# Substitutions in a minibinder against a TrmB domain protein

The target is the transcription regulator TrmB C-terminal domain-containing protein from Nitrosocosmicus.

Target sequence: MKIFEELWNMAIPFAIRKKELEYENKKDTKRITGDSENIQREIEVLTLTCKKDLTMLSSNNFLCLLLNKFSFIKSLSSILQRGISIKILAINVDEYLVKQIASINESLQSIRPIQLGFSNKIGDLNEMIMIFNDKNLLRVNYNQDNLLIAVFSNQEHAVLVQQLMFEKYWNEAES

Starting binder: GVSYRIVPREDPDGNVTFALEMKLDDAPRFVPVLNRHIPAKDVTPESQARADASLEAVARDQLAN

The two are predicted to dock like this:
């Protein structure tokens, strides 16, 4: 039962597996250090660690930034092929975003297509908030110098409160 | 239940971030849930009031069942 999962995890690059074990052993909230490229890489690694679900609440700008990166699209495609649930809640209707998500869904013909919703109740948003596996939270924004800033947390109360906010607006948007 | 507060923070360059923070009753502390960022050049009493009111509306939505 667990044996096949362990063998599959051994095929995951060592850096990703090491990161997974690190997060399991320590509850913390920390700013991710490094430049915007390092923050981008952290997003991709955390995405690849998903085994159950990924939720994203994001400004359209952050979504467009990530969805134009081939490496992030590869990460999303990889976890979609494993049946991971992906929900994306954006703040403004955007036809390019709809087309991009539809293209990914069509090319993979996944049993669980990426779900895209829009909410007009969140207001102006200049950040992206990602929850991986209901356990890991990443908040990304730009500082005033247009440099990415990211804060990671796996503290249960921080993740739970953020998940509750996401689900409230997700359920209102799903129609 | 859930409690909330809205906390403005100014950095040394004069930029202001309003954070909506929430706390579950049995949790140890408030945590940020949503932010509004105001660049220093745009900081006015009016822009700060808008950021605060915007987050207040979100908080009320989150507490309504």
């Amino acid at each position: 039962m667990k044996i096949f999962e362990e063998l599959w995890n051994m095929a995951i690059p060592f850096a990703i597996r090491k990161k997974e074990l690190e997060y399991e052993n320590k509850k913390d909230t920390k700013r991710i250090t490094g430049d915007s490229e390092n923050i981008q890489r952290e997003i991709e690694v955390l995405t690849l660690t998903c085994k159950k679900d990924l939720t994203m609440l994001s400004s359209n700008n952050f979504l467009c930034l990530l969805l134009n990166k081939f490496s992030f699209i590869k990460s999303l495609s990889s976890i979609l092929q494993r049946g991971i649930s992906i929900k994306i809640l954006a703040i403004n209707v955007d036809e390019y975003l709809v087309k991009q998500i539809a293209s990914i869904n069509e090319s993979l013909q996944s049993i669980r297509p990426i779900q895209l919703g829009f909410s007009n109740k969140i207001g102006d948003l200049n950040e992206m908030i990602m929850i991986f596996n209901d356990k890991n939270l990443l908040r990304v924004n730009y500082n005033q110098d247009n440099l990415l800033i990211a804060v990671f947390s796996n503290q249960e109360h921080a993740v739970l409160v953020q998940q509750l906010m996401f689900e409230k607006y997700w359920n209102e948007a799903e129609s | 239940g859930v409690s909330y507060r809205i906390v403005p923070r100014e950095d040394p360059d004069g930029n202001v971030t309003f954070a909506l923070e929430m706390k579950l009753d049995d949790a140890p502390r408030f945590v940020p849930v949503l932010n509004r960022h105001i660049p220093a050049k745009d900081v006015t009493p009016e822009s700060q009031a808008r950021a605060d009111a915007s987050l207040e509306a979100v908080a009320r939505d989150q507490l309504a069942n």

All structures and binding outcomes here come from computer prediction, not measurement.

## The binder's helix and third strand

Does changing valine 58 to methionine, where the binder's helix rests on target Tyr169, make it stick better? No, predicted binding is worse. Methionine keeps Tyr169 and reaches target Ile122, but binder Leu34, Asp61 and Gln62 each lose some packing. The longer side chain may displace its neighbours.

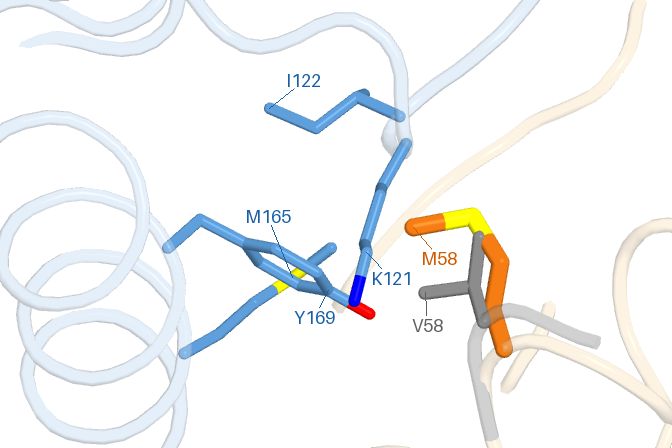
Valine 58 to methionine near target Ile122 and Tyr169, with the old side chain gray, the new orange and target residues blue. In every panel, a dashed line is a polar contact in that particular model; a bond that most other predictions lack is treated as absent in the text.

Leu34, in the binder's third strand, lies against target Ile122 and Met165. Where does leucine 34 to valine stand relative to the starting design? Far behind in the prediction, with no reliable placement on the target. Valine is probably too short to bridge these two hydrophobic residues.

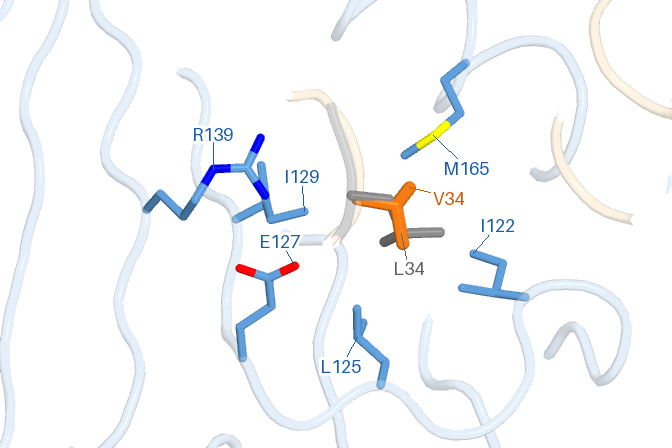
Leucine 34 to valine near target Ile122 and Met165.

Would glutamine 62 to glutamate, at a helix position touching target Met165 and Lys168, give a firmer hold? No, the modelled hold is weaker. Glutamate keeps Lys168, without a salt bridge, and trades Met165 for Tyr169. A charge likely suits this partly hydrophobic patch poorly.

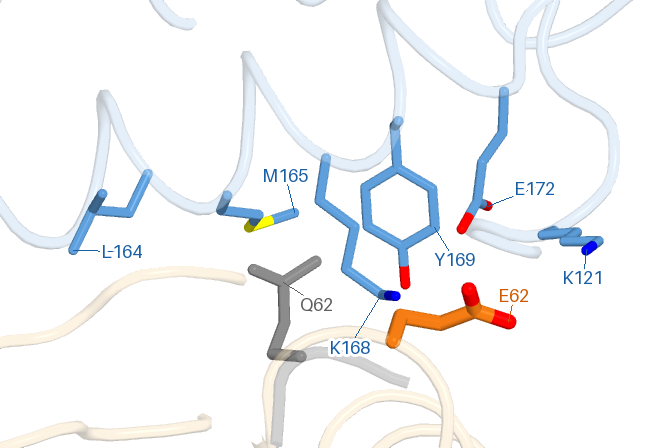
Glutamine 62 to glutamate near target Met165, Lys168 and Tyr169.

## Around target His157 and Val161

Binder Val31, in the third strand, touches target Ala158, while Val43, in a loop, has no lasting contact. Which way do valine 31 to histidine and valine 43 to alanine together push binding? Upward, the prediction says, and both carry forward in the best design so far. His31 meets target His157 as well as Ala158, and Ala43 stays clear. Binder Arg29 gains a hydrogen bond to target Gln155, while Pro28 slips from His157. The histidine ring is a plausible cause, but the pair shares the credit.

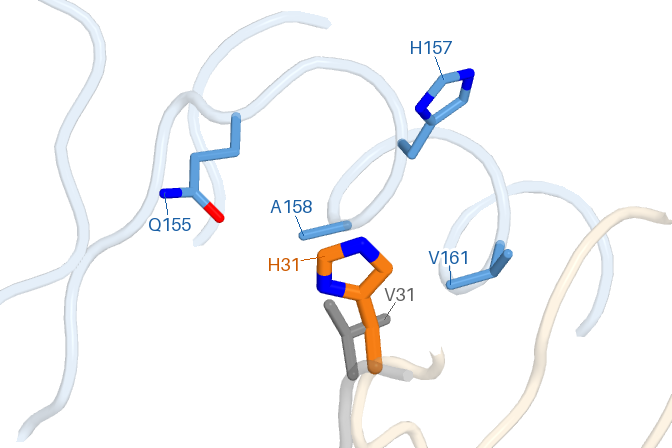
Valine 31 to histidine near target His157 and Ala158.

Does methionine 22 to glutamine help the binder's second strand, where it now covers target Val161 and Leu164? No, computed binding is much worse, and no dependable arrangement emerges. Glutamine is similar in length, so its polar amide is the likelier problem on this greasy surface.

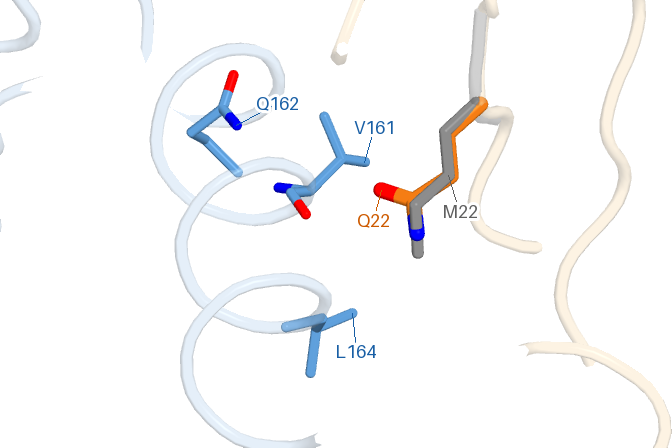
Methionine 22 to glutamine, overlaid on the earlier pose, near target Val161 and Leu164.

Binder Leu24, also in the second strand, sits on target Leu160 and Val161, and Val58 now touches Ile122 and Tyr169. How does leucine 24 to alanine with valine 58 to proline compare with the best design so far? It is predicted to trail far behind, its position uncertain. Alanine removes hydrophobic bulk and proline can disrupt a helix, so either could be responsible.

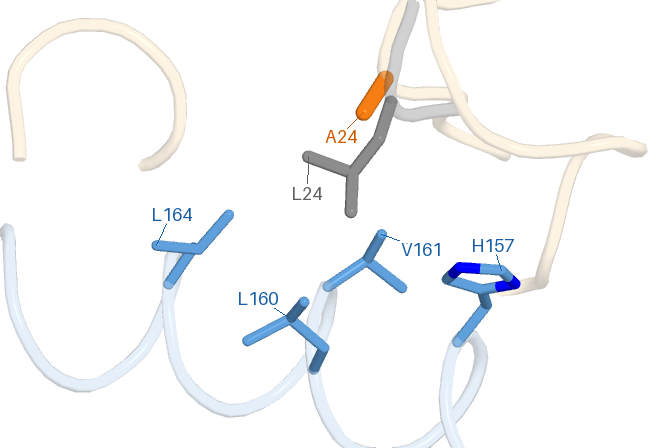
Leucine 24 to alanine, overlaid on the earlier pose, near target Leu160 and Val161.

## Binder positions 61 and 33

Asp61, in the binder's helix, forms a salt bridge with target Lys121 and a hydrogen bond with Tyr169, though it lies near the like-charged Glu172. Would aspartate 61 to phenylalanine hold more firmly? No, far less firmly in the model, which cannot place the binder with confidence. Phenylalanine can replace neither polar bond, and that probably outweighs any relief from repulsion.

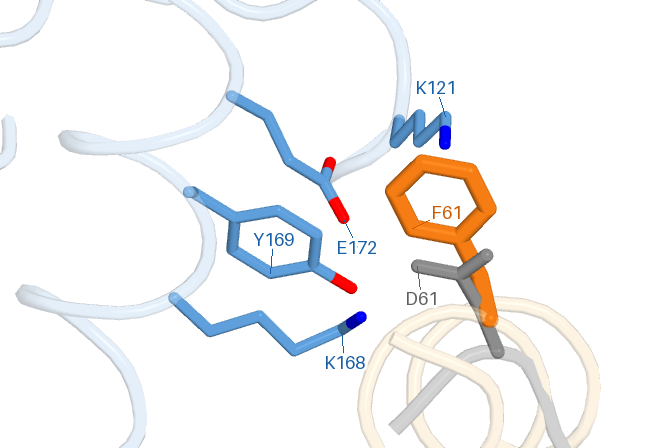
Aspartate 61 to phenylalanine, overlaid on the earlier pose, near target Lys121, Tyr169 and Glu172.

Binder Val33, in the third strand, nestles against target Val161, Gln162 and Met165, its backbone hydrogen-bonding to Arg139 and Gln162. In which direction does valine 33 to tyrosine move binding, alongside aspartate 61 to serine at the Lys121 salt bridge? Steeply downward, by prediction, with no trustworthy complex. Tyrosine may be too large and serine gives up the charge, but this round cannot separate the two.

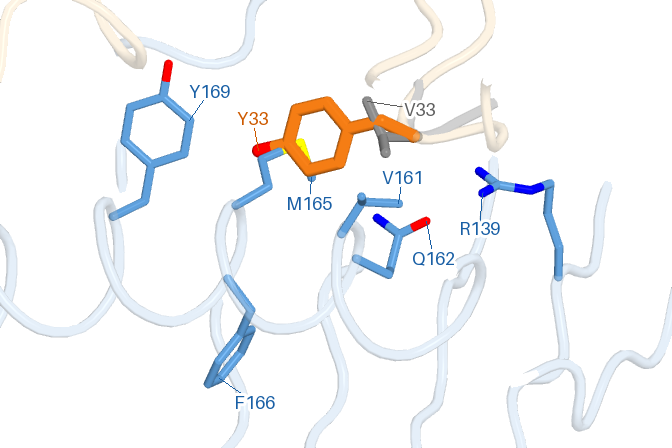
Valine 33 to tyrosine, overlaid on the earlier pose, near target Val161, Gln162 and Met165.

Binder Leu24 and Val33 both touch target Val161. Do leucine 24 to tyrosine and valine 33 to leucine improve sticking? No, expected binding falls sharply and the binder finds no convincing position. Two larger side chains may crowd the same surface.

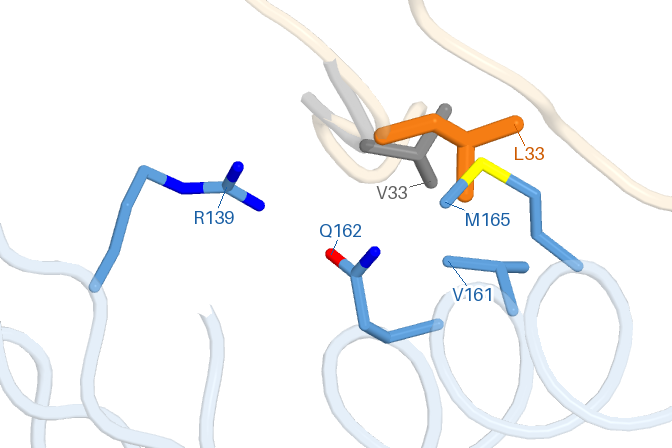
Valine 33 to leucine, overlaid on the earlier pose, near target Arg139, Val161 and Met165.

Where does valine 33 to leucine stand alone, at that same site beside target Val161, Gln162 and Met165? Far behind the best design so far in predicted binding, again without a settled placement. The site seems to need valine's compact, strand-favoring shape. This substitution could account for the previous round, leaving the effect of Tyr24 unknown.

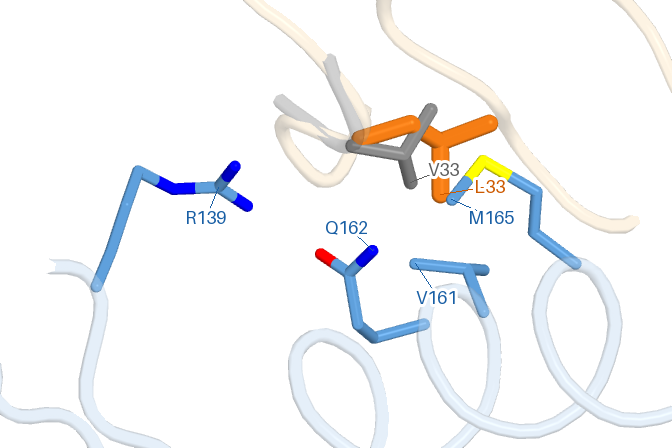
Valine 33 to leucine alone, overlaid on the earlier pose, near target Val161, Gln162 and Met165.

## Around target Met165 and Tyr169

Binder Gln62 now touches target Met165, Lys168 and Tyr169. Would glutamine 62 to phenylalanine tighten the grip? Yes, the modelled grip is firmer, and the substitution is kept. The ring lies against Leu164, Met165 and Lys168, and the backbone hydrogen-bonds to Tyr169. Binder Met22 also reaches Met165, although Leu24 and Val58 each give up a contact. Given the glutamate result, this patch appears to prefer nonpolar cover.

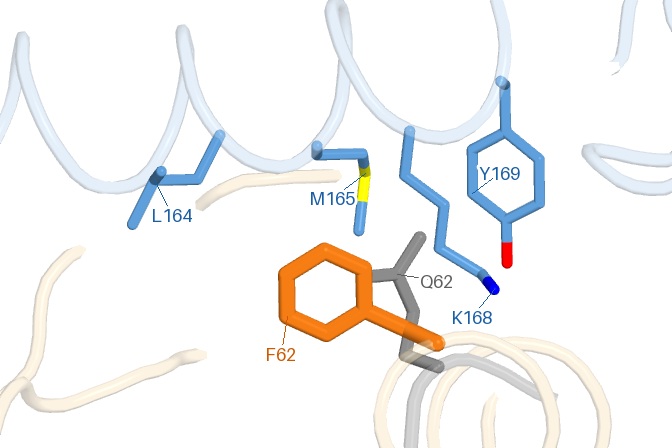
Glutamine 62 to phenylalanine near target Leu164, Met165 and Lys168.

Tyr4, in the binder's first strand, has no consistent contact with the target. Which way does tyrosine 4 to phenylalanine push binding? Upward in the prediction, so it joins the best design so far. Phe4 settles on target Met165, perhaps because the ring buries more easily without its hydroxyl. Binder Leu24 and Val58 recover their contacts and His37 meets target Asn141, while hydrogen bonds from Arg29 to Gln155, Val33 to Arg139 and Phe62 to Tyr169 disappear.

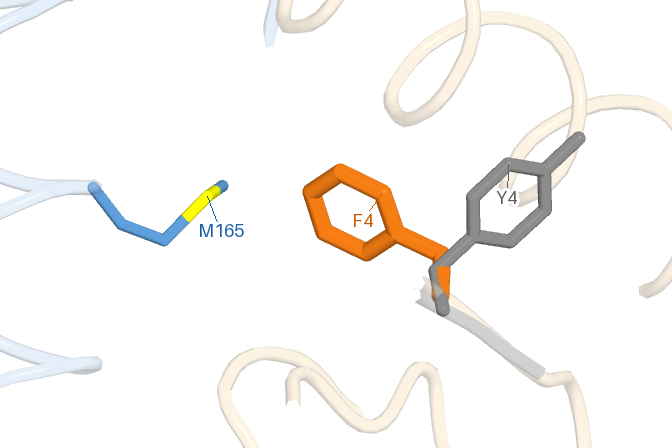
Tyrosine 4 to phenylalanine near target Met165.

Does valine 58 to aspartate, between target Ile122 and Tyr169, make the binder stick better? No, predicted binding is far worse. Aspartate hydrogen-bonds to the backbone of target Gly123, but the hydrophobic packing goes. So do both polar bonds of binder Asp61 and the hydrogen bond from Arg36 to the Ile122 backbone. A charge here seems to unsettle the surrounding network.

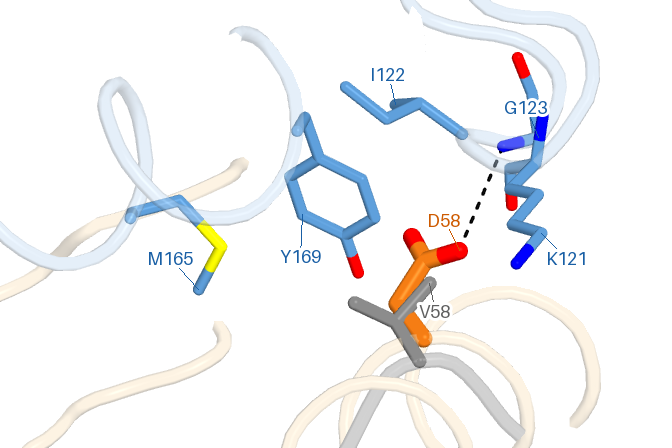
Valine 58 to aspartate near target Ile122, Gly123 and Tyr169.

## The binder's loops and the His157 edge

Binder Asp13 sits in a loop without a lasting target contact. Where does aspartate 13 to tyrosine stand against the best design so far? About level in computed binding, and it is not kept. Tyrosine only grazes target Gln144, probably too lightly to matter.

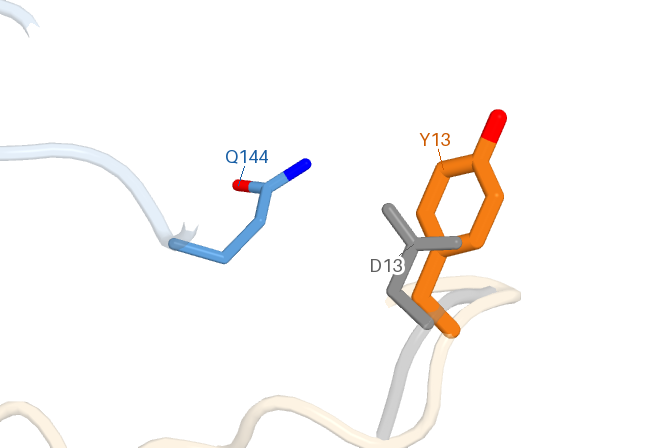
Aspartate 13 to tyrosine near target Gln144.

In another binder loop, Ala27 rests on target His157 and Pro28 just brushes it. Would alanine 27 to leucine with proline 28 to leucine hold more firmly? No, the predicted hold is far weaker, and the binder's position becomes uncertain. Added bulk or the loss of proline's stiffness could each spoil the loop's fit.

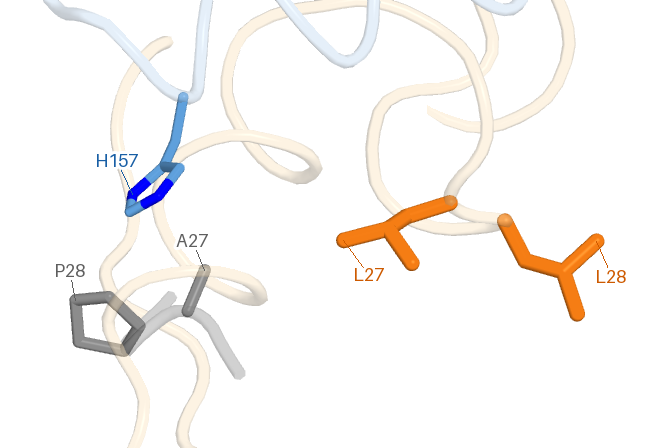
Alanine 27 to leucine and proline 28 to leucine, overlaid on the earlier pose, near target His157.

In which direction does histidine 31 to isoleucine move binding, where the binder meets target His157 and Ala158? Sharply downward, according to the model. Isoleucine keeps both partners and adds Val161, so the contacts do not explain the drop. It does support a role for histidine in the earlier gain.

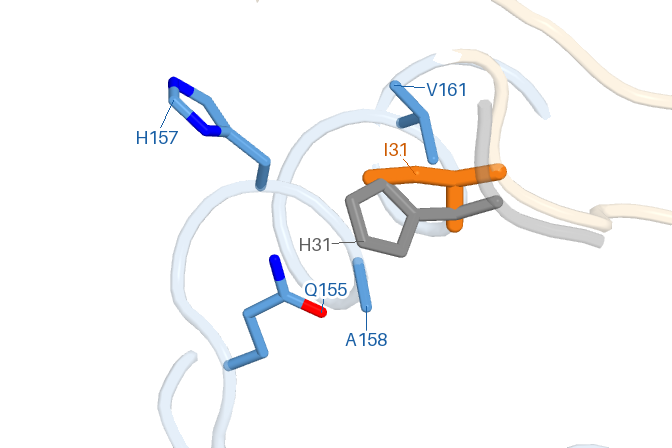
Histidine 31 to isoleucine near target His157, Ala158 and Val161.

## The whole interface

The best design overall carries tyrosine 4 to phenylalanine, valine 31 to histidine, valine 43 to alanine and glutamine 62 to phenylalanine. It is predicted to bind far better than the start, with a confidently modelled interface.

Final binder: GVSFRIVPREDPDGNVTFALEMKLDDAPRFHPVLNRHIPAKDATPESQARADASLEAVARDFLAN

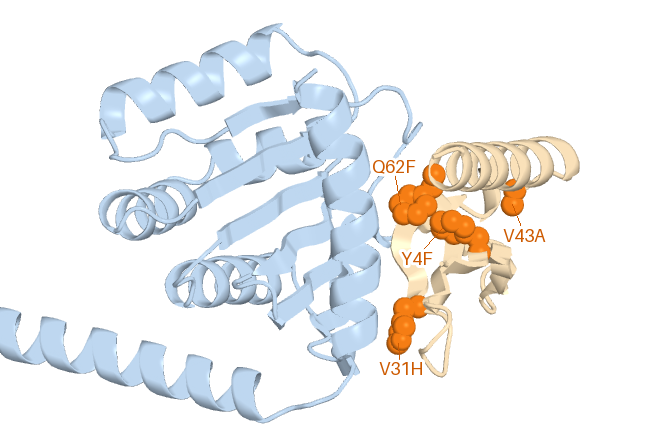
The final complex, with the target pale blue, the binder pale orange and side chains that differ from the start as orange spheres.

The predictions favor close-fitting hydrophobic cover on the target helix bearing Val161, Leu164 and Met165. The binder supplies it with phenylalanine at 4 and 62, methionine at 22, valine at 33 and leucine at 34. Leu24 contributes too, though it was never changed alone. Compact Val58 suits target Ile122 and Tyr169.

Around this core, the predictions favor histidine at binder position 31, beside target His157, and aspartate at 61, pairing with Lys121 and Tyr169. Binder residues 32 to 37 anchor the third strand through hydrogen bonds to target Arg139, Gln162, Glu127 and the stretch from Ile122 to Asn126.

The substitutions to avoid, on these predictions, put a polar group at binder position 22, a negative charge at 58 or 62, more bulk at 33 or 58, or less at 34. Phenylalanine at 61, isoleucine at 31 and paired leucines at 27 and 28 are also disfavored.